Client: Which surface of cytochrome C from Hyphomonadaceae does this nanobody cover? Here are the two starting chains.
Target: MDNGMTPAEQVKAREAQFKKMGKAFKTISDQLKASEPDVAAIQAAAASVPVESAGLADWFPAGSGPESGVKTDALPAIWEQPDLFAEKIADFRAASDALATTAEGGDISAIGAAFGTTGGTCKSCHEKFREDD
Starting nanobody: QVQLQESGGGLVEAGGSLRLSCLGSGLDPLFDRMGWFRQAPGKEREFVASIRWLGGRTNYADSVKGRFTISRDNAKNTVYLQMSSLKPEDTAVYYCAGIDLFGEKVWGQGTQVTVSS

Predicted structure:
């Protein structure tokens, strides 16, 4: 993120990025449940996640948390425990890369397993770093 | 194909207690937490409590803090809402919800809780 942005702009920008990833994940989830999955749609969605999340570590600049007064689900722990946050990001990025690679093979069962692993990394990060509701 | 089935509702006197259960099945990888919502006649559905499936962190509406406790049993795929010190204003249909990473919800069919004075 640009260091010249206000906290409100920084929060809005990262929420937009998470929305993009959410659409990709929703596409994969819906197709994995379908009686005739659209493998090309899964492959495209899975390939987009590593690209869309490349800057993930930069989406949380100092001063963009709840202390700014801007409404955000980001918890102060992000800035209080930066090494743990970086570890969760690395876990997610490794899992999403593996999902994209696995999806290239077109094996729905293998894709489902890789998707589950990727979802687990999201949940692990959110347990420590994201406010509910 | 997430399916949620609530149970445990009923009629209870003010000051009493009730325990609601929600059995979940078909959990998908996006599934993040479970929660309870309630809807009184003529009102919009409102948040009551939630619990993260991983790690178990809980969240409560201010109106129920200290009186309601959400918990889970991973082995049974079940979430509970222990309600105590019940008041007539707690009367509502209580809905279990499965909540994904992006806030989208899957709903159960609801269970009626009626608190008499």
């Amino acid at each position: 993120m640009d260091n010249g942005m206000t906290p409100a702009e920084q929060v809005k920008a990262r929420e937009a990025q998470f929305k993009k990833m959410g659409k990709a994940f929703k596409t994969i989830s819906d197709q994995l449940k379908a009686s005739e999955p659209d493998v090309a749609a899964i492959q495209a969605a899975a390939a987009s996640v590593p690209v869309e999340s490349a800057g993930l570590a930069d989406w949380f600049p100092a001063g963009s948390g709840p202390e700014s007064g801007v409404k955000t689900d980001a918890l102060p722990a992000i800035w209080e425990q930066p090494d743990l946050f970086a570890e969760k990001i690395a876990d997610f990025r490794a899992a999403s890369d593996a999902l994209a690679t696995t999806a290239e093979g077109g094996d729905i069962s293998a894709i489902g397993a890789a998707f589950g692993t990727t979802g687990g990394t999201c949940k692990s990060c959110h347990e420590k770093f994201r406010e509910d509701d | 194909q997430v399916q949620l089935q609530e149970s445990g509702g009923g009629l209870v006197e003010a000051g009493g207690s009730l325990r609601l259960s929600c059995l979940g099945s078909g959990l998908d990888p996006l599934f993040d937490r479970m929660g309870w919502f309630r809807q009184a006649p003529g009102k919009e559905r409102e948040f009551v409590a939630s619990i993260r499936w991983l790690g178990g962190r809980t969240n409560y509406a201010d109106s129920v803090k200290g009186r309601f406790t959400i918990s889970r049993d991973n082995a049974k795929n079940t979430v509970y809402l222990q309600m105590s010190s019940l008041k007539p204003e707690d009367t509502a249909v209580y809905y279990c919800a499965g909540i994904d990473l992006f806030g989208e919800k899957v709903w159960g069919q609801g269970t009626q809780v009626t608190v008499s004075s």

Consultant: It covers a patch built from helices and loops. Target Gly22, Phe25, Phe115 and Gly116 offer small or greasy ground, Lys26, Lys33, Lys123 and Lys128 bring positive charge, and the tail from Arg130 to Asp133 is mostly acidic. The nanobody meets it with three loops, CDR1, CDR2 and CDR3, numbered here by simple position along the chain. These structures, and the effects judged from their interfaces, are all computed; nothing has been measured. The starting design's placement is itself uncertain, so its contacts can't be described reliably.

Client: Start in CDR1, then. What does Leu30→Ile do?

Consultant: Predicted affinity is essentially unchanged, so Leu30 stays. Neither version has a reliable placement, so there are no contacts to compare. Both side chains are greasy and equal in size, which may be why the swap matters little.

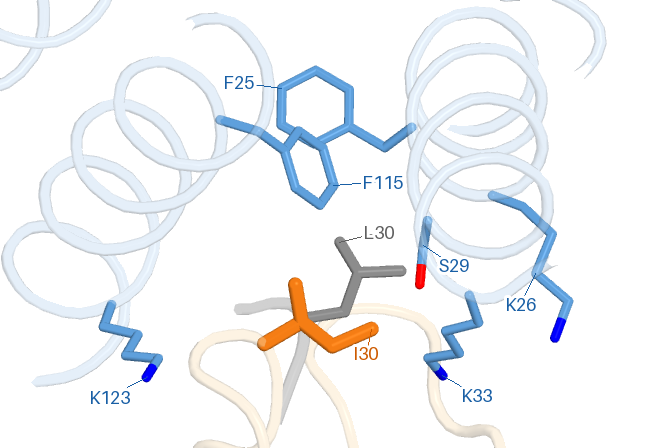
Leu30→Ile in close-up, with the old side chain gray, the new one orange and target residues including Phe25, Phe115 and Lys123 blue. Each close-up shows one of several predicted models, with close polar atoms joined by dashes; only those that persist from model to model count as bonds in the text.

Client: And in CDR2, Gly55→Ala?

Consultant: This mutation isn't expected to change binding noticeably, and Gly55 is kept. Ala55 only grazes target Glu127. A single added methyl group probably offers too little new surface to count.

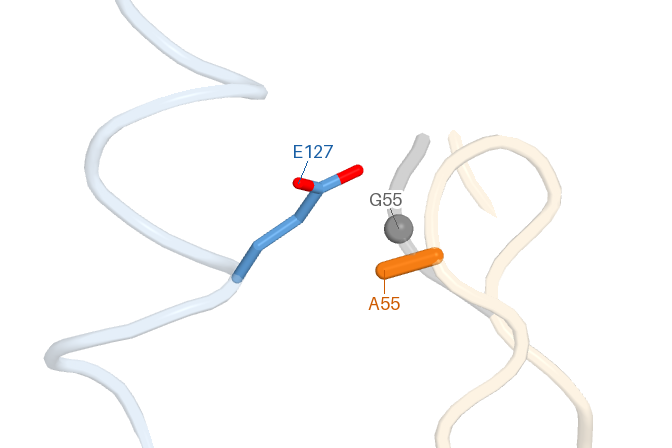
Gly55→Ala beside target Glu127.

Client: The next step is in CDR3: Gly103→Arg, a large charged side chain where there was none.

Consultant: It is predicted to improve binding, and Arg103 is carried forward. The glycine had no reliably modelled contacts. The arginine forms salt bridges with target Asp73 and Asp133, and its side chain hydrogen-bonds to the backbone of Glu131 and Asp132. It also lies near Arg130, a like charge, but the acidic surroundings probably outweigh that.

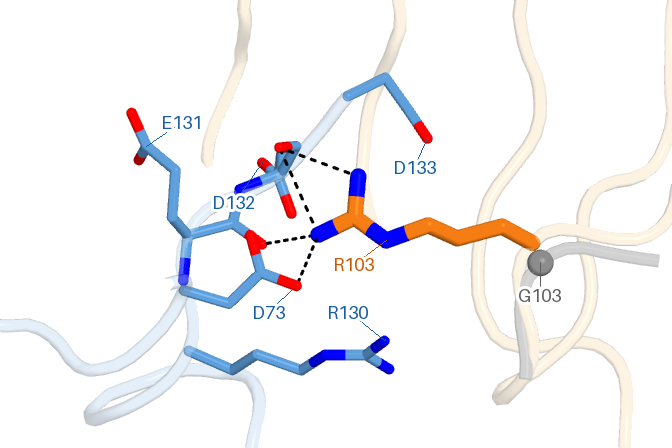
Gly103→Arg among target residues Asp73, Arg130, Glu131, Asp132 and Asp133.

Client: With Arg103 in place, what about Pro29→Leu in CDR1?

Consultant: The modelled interaction gets weaker, so Pro29 stays. Proline rests against target Phe115 and Gly116, while its backbone hydrogen-bonds to Lys123. Leucine keeps the backbone bond and the Gly116 contact but loses Phe115. Nearby, the Phe31 backbone bond to Lys123 also disappears. Whether these losses cause the drop is unclear.

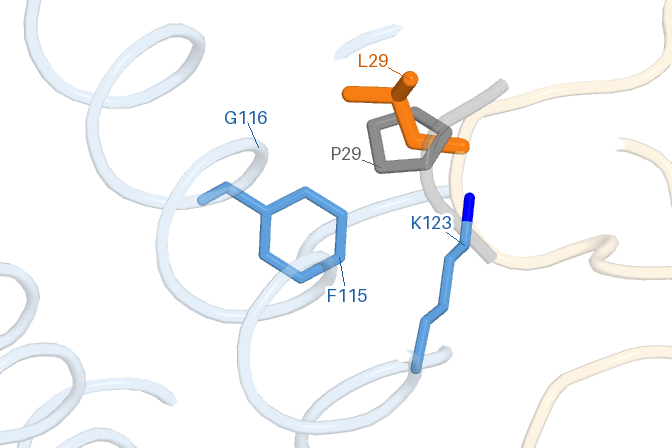
Pro29→Leu near target Phe115, Gly116 and Lys123.

Client: Still in CDR1, Asp32→Glu keeps the negative charge and lengthens the side chain. How does that fare?

Consultant: It is expected to be a stronger binder, and Glu32 joins Arg103 in the best design so far. Asp32 lies against target Lys123; Glu32 instead contacts His126 and hydrogen-bonds to it. The extra length plausibly makes that reach possible while keeping an acid in a basic neighbourhood.

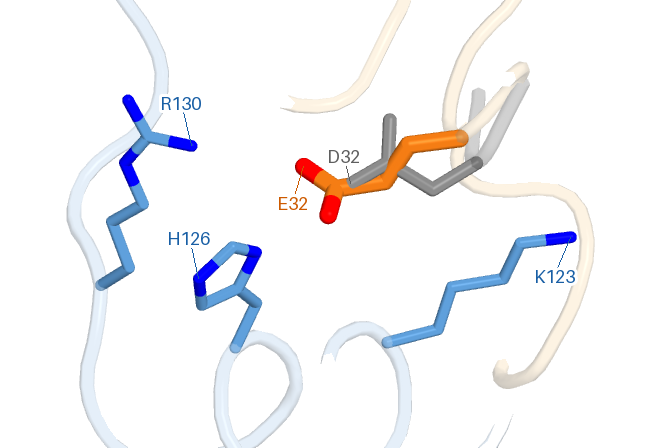
Asp32→Glu near target Lys123, His126 and Arg130.

Client: What if a CDR2 charge is reversed, with Arg57→Glu?

Consultant: Predicted affinity is far lower, and Arg57 remains. Its side chain forms a salt bridge with target Asp132 and hydrogen-bonds to the backbone of Glu127 and Arg130. With glutamate, the complex no longer has a dependable modelled placement. Putting a negative charge beside Glu127 and Asp132 likely creates repulsion where there was attraction.

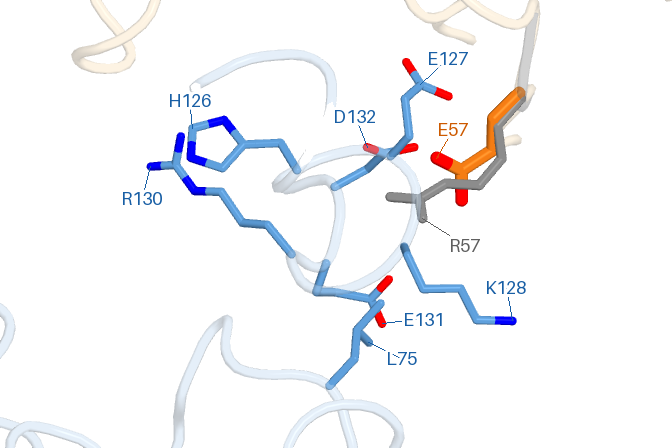
Arg57→Glu laid onto the earlier design's pose, near target Glu127, Arg130 and Asp132.

Client: Also in CDR2, Asn59→Tyr would place a large aromatic ring near the tail.

Consultant: That mutation is predicted to weaken binding, so Asn59 stays. Both side chains rest against target Asp132, and no other contact change is recorded. The contacts therefore don't explain the result.

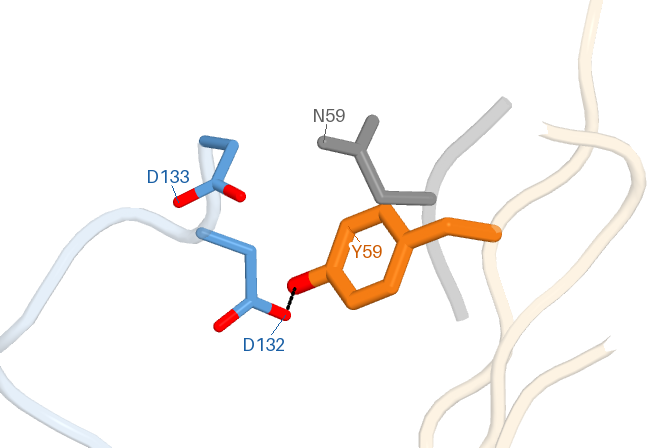
Asn59→Tyr near target Asp132 and Asp133.

Client: Now a double mutation: Asp28→Glu + Arg52→Asn, one in CDR1 and one in CDR2.

Consultant: The pair is predicted to impair binding severely, and neither change is kept. Asp28 forms a salt bridge with target Lys33. Arg52 forms one with Asp132 and lies along His126 and Glu127. The double variant has no trustworthy placement. Asparagine is uncharged, so it can't replace Arg52's salt bridge, but this step can't divide the blame between the two mutations.

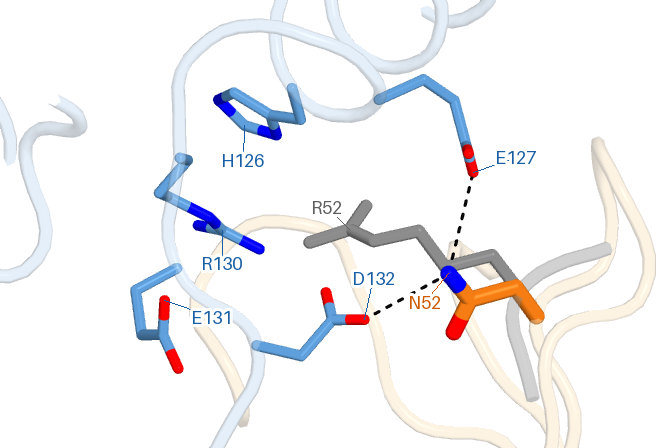
The Arg52→Asn half of the double mutation, near target His126, Glu127 and Asp132.

Client: In CDR3, Leu101→Ser trades a greasy side chain for a small polar one. Does the interface tolerate it?

Consultant: Not well: it is expected to be a weaker binder, so Leu101 stays. Leucine covers target Cys122, and its backbone hydrogen-bonds to Arg130. Serine keeps the backbone bond but loses the Cys122 contact, probably because it is smaller and less greasy. Some neighbouring contacts, including Leu54 against Glu127, go too.

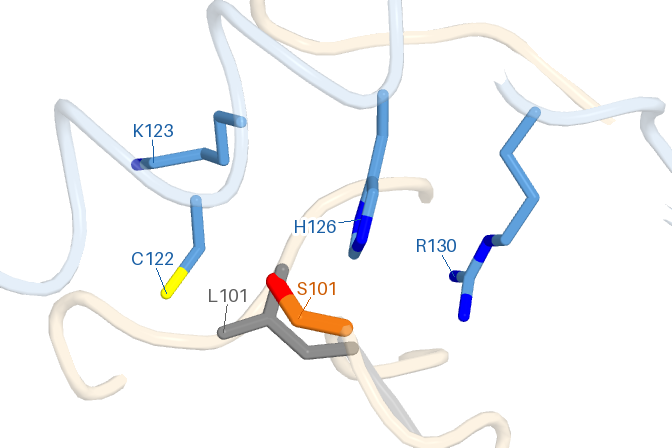
Leu101→Ser near target Cys122, Lys123 and Arg130.

Client: Does Pro29→Leu look any different now that Glu32 is present?

Consultant: No, the modelled interaction again gets weaker, and Pro29 stays. This time leucine keeps proline's contacts with target Phe115 and Gly116 and the backbone bond to Lys123. Elsewhere, Glu104 loses a salt bridge with Lys26, and Leu54 and Asn59 lose contacts. Losing Phe115 therefore can't be the general explanation, and the cause remains open.

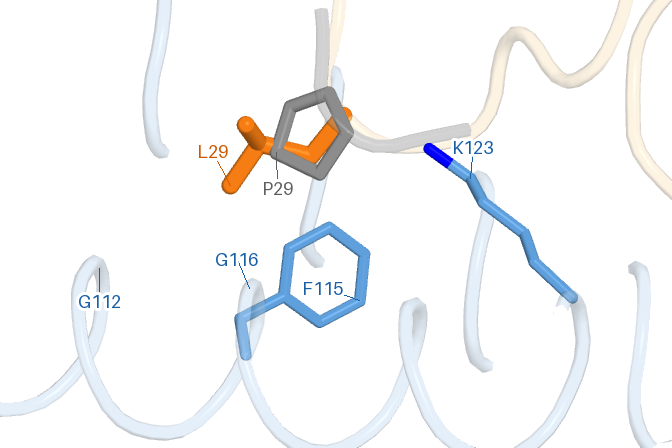
Pro29→Leu in the Glu32 background, near target Phe115, Gly116 and Lys123.

Client: Next door, Phe31→Tyr adds a hydroxyl to the ring.

Consultant: Predicted affinity holds steady, and Phe31 is retained. The contact here is a backbone hydrogen bond to target Lys123, which both residues make. Since the side chain isn't the part making that bond, changing it may matter little.

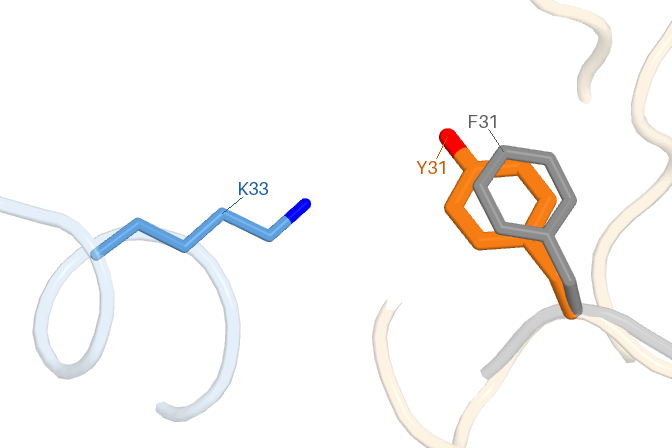
Phe31→Tyr in CDR1, with target Lys33 drawn.

Client: Another pair: Leu54→Pro in CDR2 + Phe102→Leu in CDR3.

Consultant: Together they are predicted to strengthen binding, and both are carried forward. Contacts at the mutated positions actually shrink: Pro54 keeps target Lys123 but loses Ser124 and Glu127, while Leu102 keeps Gly22 but loses Phe25. In return, the backbones of Gly56 and Arg57 gain hydrogen bonds to Glu127, and Glu32 gains contact with Lys123. Those gains may help, but the step doesn't show which mutation matters.

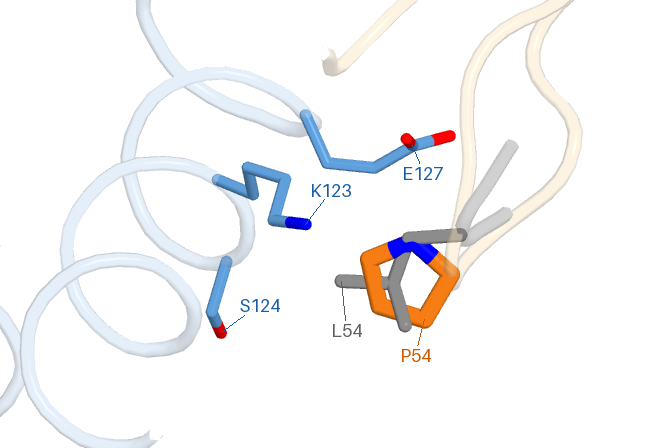
The Leu54→Pro half of the double mutation, near target Lys123, Ser124 and Glu127.

Client: Then try Phe31→Asn + Pro54→Leu, which restores the old residue at 54.

Consultant: The prediction barely moves, so the best design so far keeps Phe31 and Pro54. Asn31 preserves the backbone bond to target Lys123, again suggesting a minor role for that side chain. Leu54 regains Ser124, while Glu32 loses its contact with His126 and its salt bridge with Arg130. Opposing effects could be cancelling, so neither mutation can be called neutral by itself.

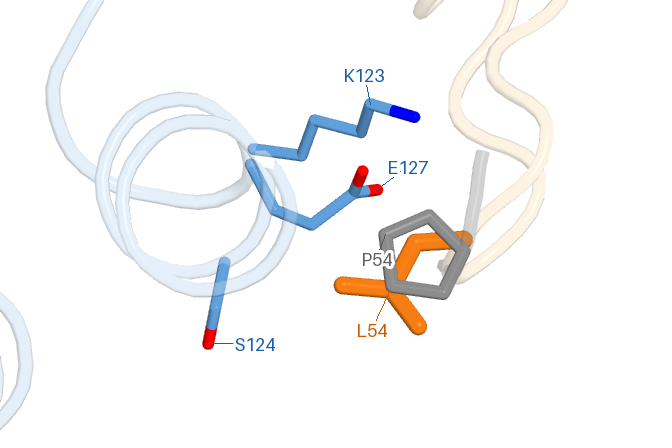
The Pro54→Leu half of the double mutation, near target Lys123, Ser124 and Glu127.

Client: Back to Arg57. Is histidine, as Arg57→His, a gentler replacement?

Consultant: It is still predicted to impair binding, so Arg57 stays. Arginine's salt bridge with target Asp132 and its hydrogen bonds to Glu127 and Arg130 vanish, leaving His57 just brushing Glu127 and Asp132. Histidine is shorter and less reliably charged, which probably makes it a poor substitute.

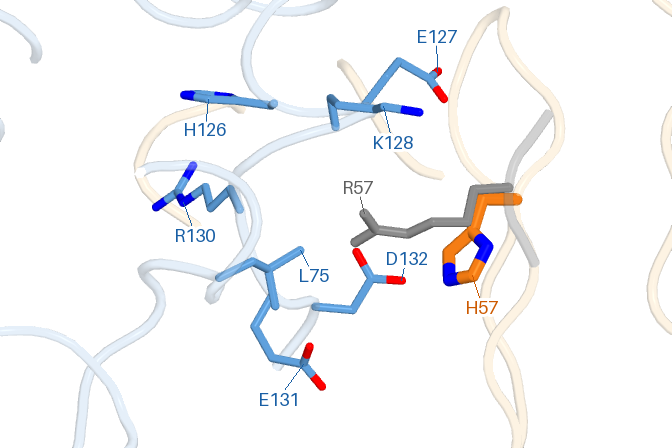
Arg57→His near target Glu127, Arg130 and Asp132.

Client: Does Phe31→Asn + Arg57→His change that picture?

Consultant: The pair is expected to be a weaker binder, and neither mutation is kept. Asn31 retains the backbone bond to target Lys123, but His57 has only a faint contact with Asp132. The loss of arginine's charged contacts is the likelier cause, given the result for histidine alone.

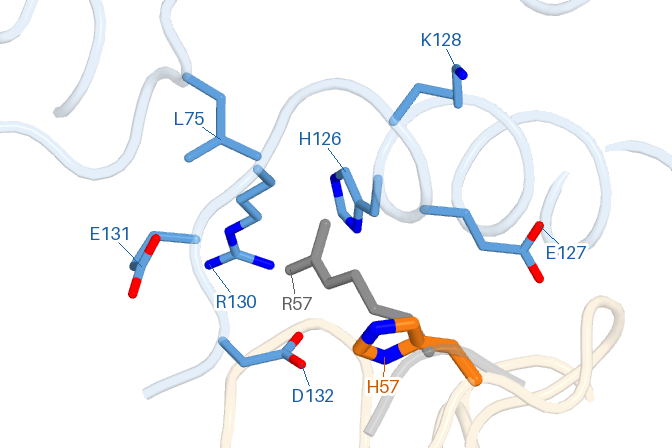
The Arg57→His half of the pair with Phe31→Asn, near target Glu127, Arg130 and Asp132.

Client: And Pro54→Leu + Arg57→His?

Consultant: Predicted affinity is lower here too, so Pro54 and Arg57 remain. Leu54 reaches target Ser124 and Glu127 as well as Lys123, and His57 hydrogen-bonds to Asp132. Even so, arginine's salt bridge and its bonds to Glu127 and Arg130 are missing. The added contacts apparently don't compensate.

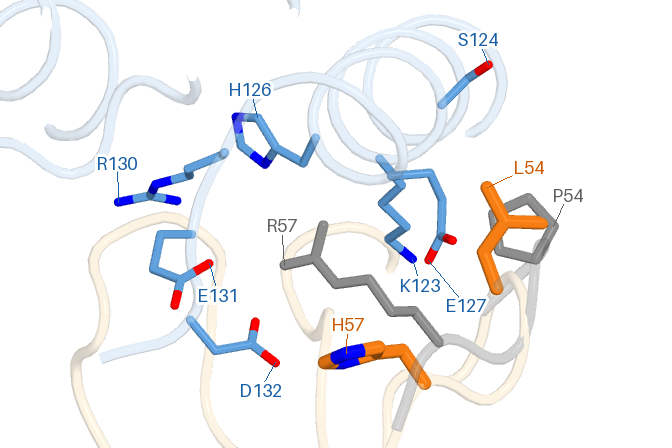
Pro54→Leu + Arg57→His near target Lys123, Ser124, Glu127 and Asp132.

Client: What does Leu102→Phe do alone, with Pro54 left in place?

Consultant: This reversal is predicted to weaken binding, so Leu102 stays. It shows that leucine is favoured over phenylalanine here when Pro54 is present. Both rest against target Gly22, so the listed contact doesn't separate them; the bulkier ring may simply fit less comfortably.

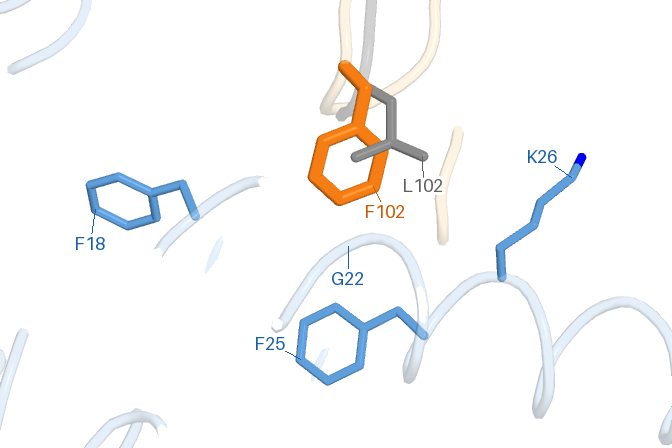
Leu102→Phe near target Phe18, Gly22, Phe25 and Lys26.

Client: Last question on CDR3: Glu104→Asp, a shorter acid?

Consultant: No real shift in predicted binding, so Glu104 is retained. Glutamate only skims target Lys26, whereas Asp104 forms a salt bridge with it. Pro54 loses its contact with Lys123, which might offset that gain, though the contacts can't settle it.

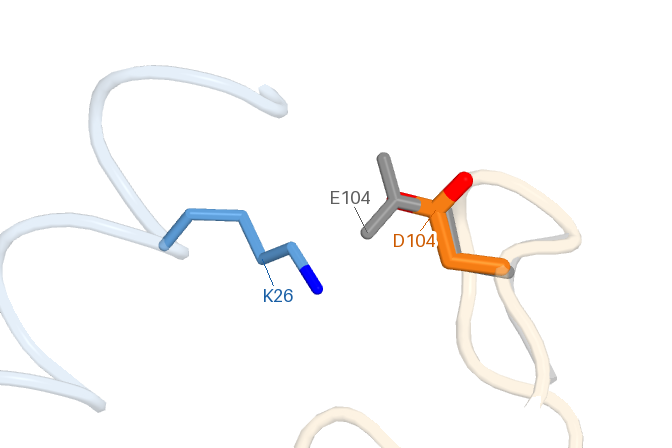
Glu104→Asp near target Lys26.

Client: Which design stands at the end?

Consultant: The best is the one carrying Asp32→Glu, Leu54→Pro, Phe102→Leu and Gly103→Arg. It is predicted to bind far more strongly than the start, with moderate confidence in its modelled interface.
Final nanobody: QVQLQESGGGLVEAGGSLRLSCLGSGLDPLFERMGWFRQAPGKEREFVASIRWPGGRTNYADSVKGRFTISRDNAKNTVYLQMSSLKPEDTAVYYCAGIDLLREKVWGQGTQVTVSS

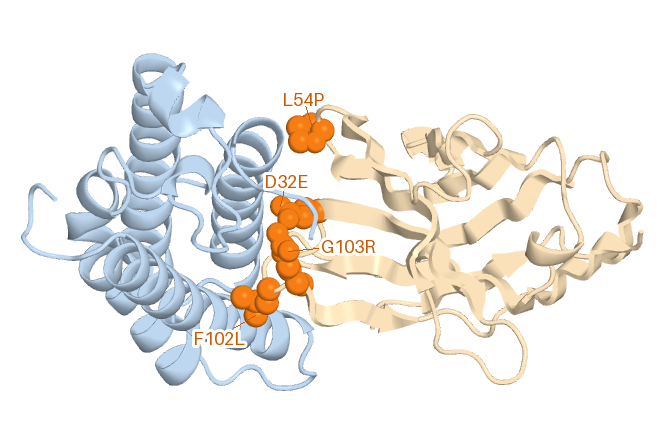
The whole final complex, with the target pale blue, the nanobody pale orange and the side chains that differ from the start shown as orange spheres.

Client: So what does this target want from a binder?

Consultant: The predictions favor matching its charges. Toward the acidic tail, they support arginine at binder positions 57 and 103. Glutamate at 57 is much worse and histidine is worse in every combination tried. Arg52 also faces Asp132, but its importance is entangled with Asp28, which pairs with Lys33; keeping both is the cautious choice. At 32, a long acid suits Lys123, His126 and Arg130 better than a shorter one.

Between the charges, the predictions favor greasy side chains of the right size: leucine at 101 over Cys122, and leucine rather than phenylalanine at 102 beside Gly22. Proline at 29 outperforms leucine in both backgrounds, for reasons the contacts leave unclear. Asparagine at 59 is preferred to tyrosine, also without a clear explanation.

Position 31 appears tolerant, since its contact comes from the backbone, though asparagine there was tried only in pairs. The separate value of Pro54 is unresolved. Above all, avoid placing negative charge against the acidic tail, and don't assume that a bigger side chain or an extra contact means stronger predicted binding.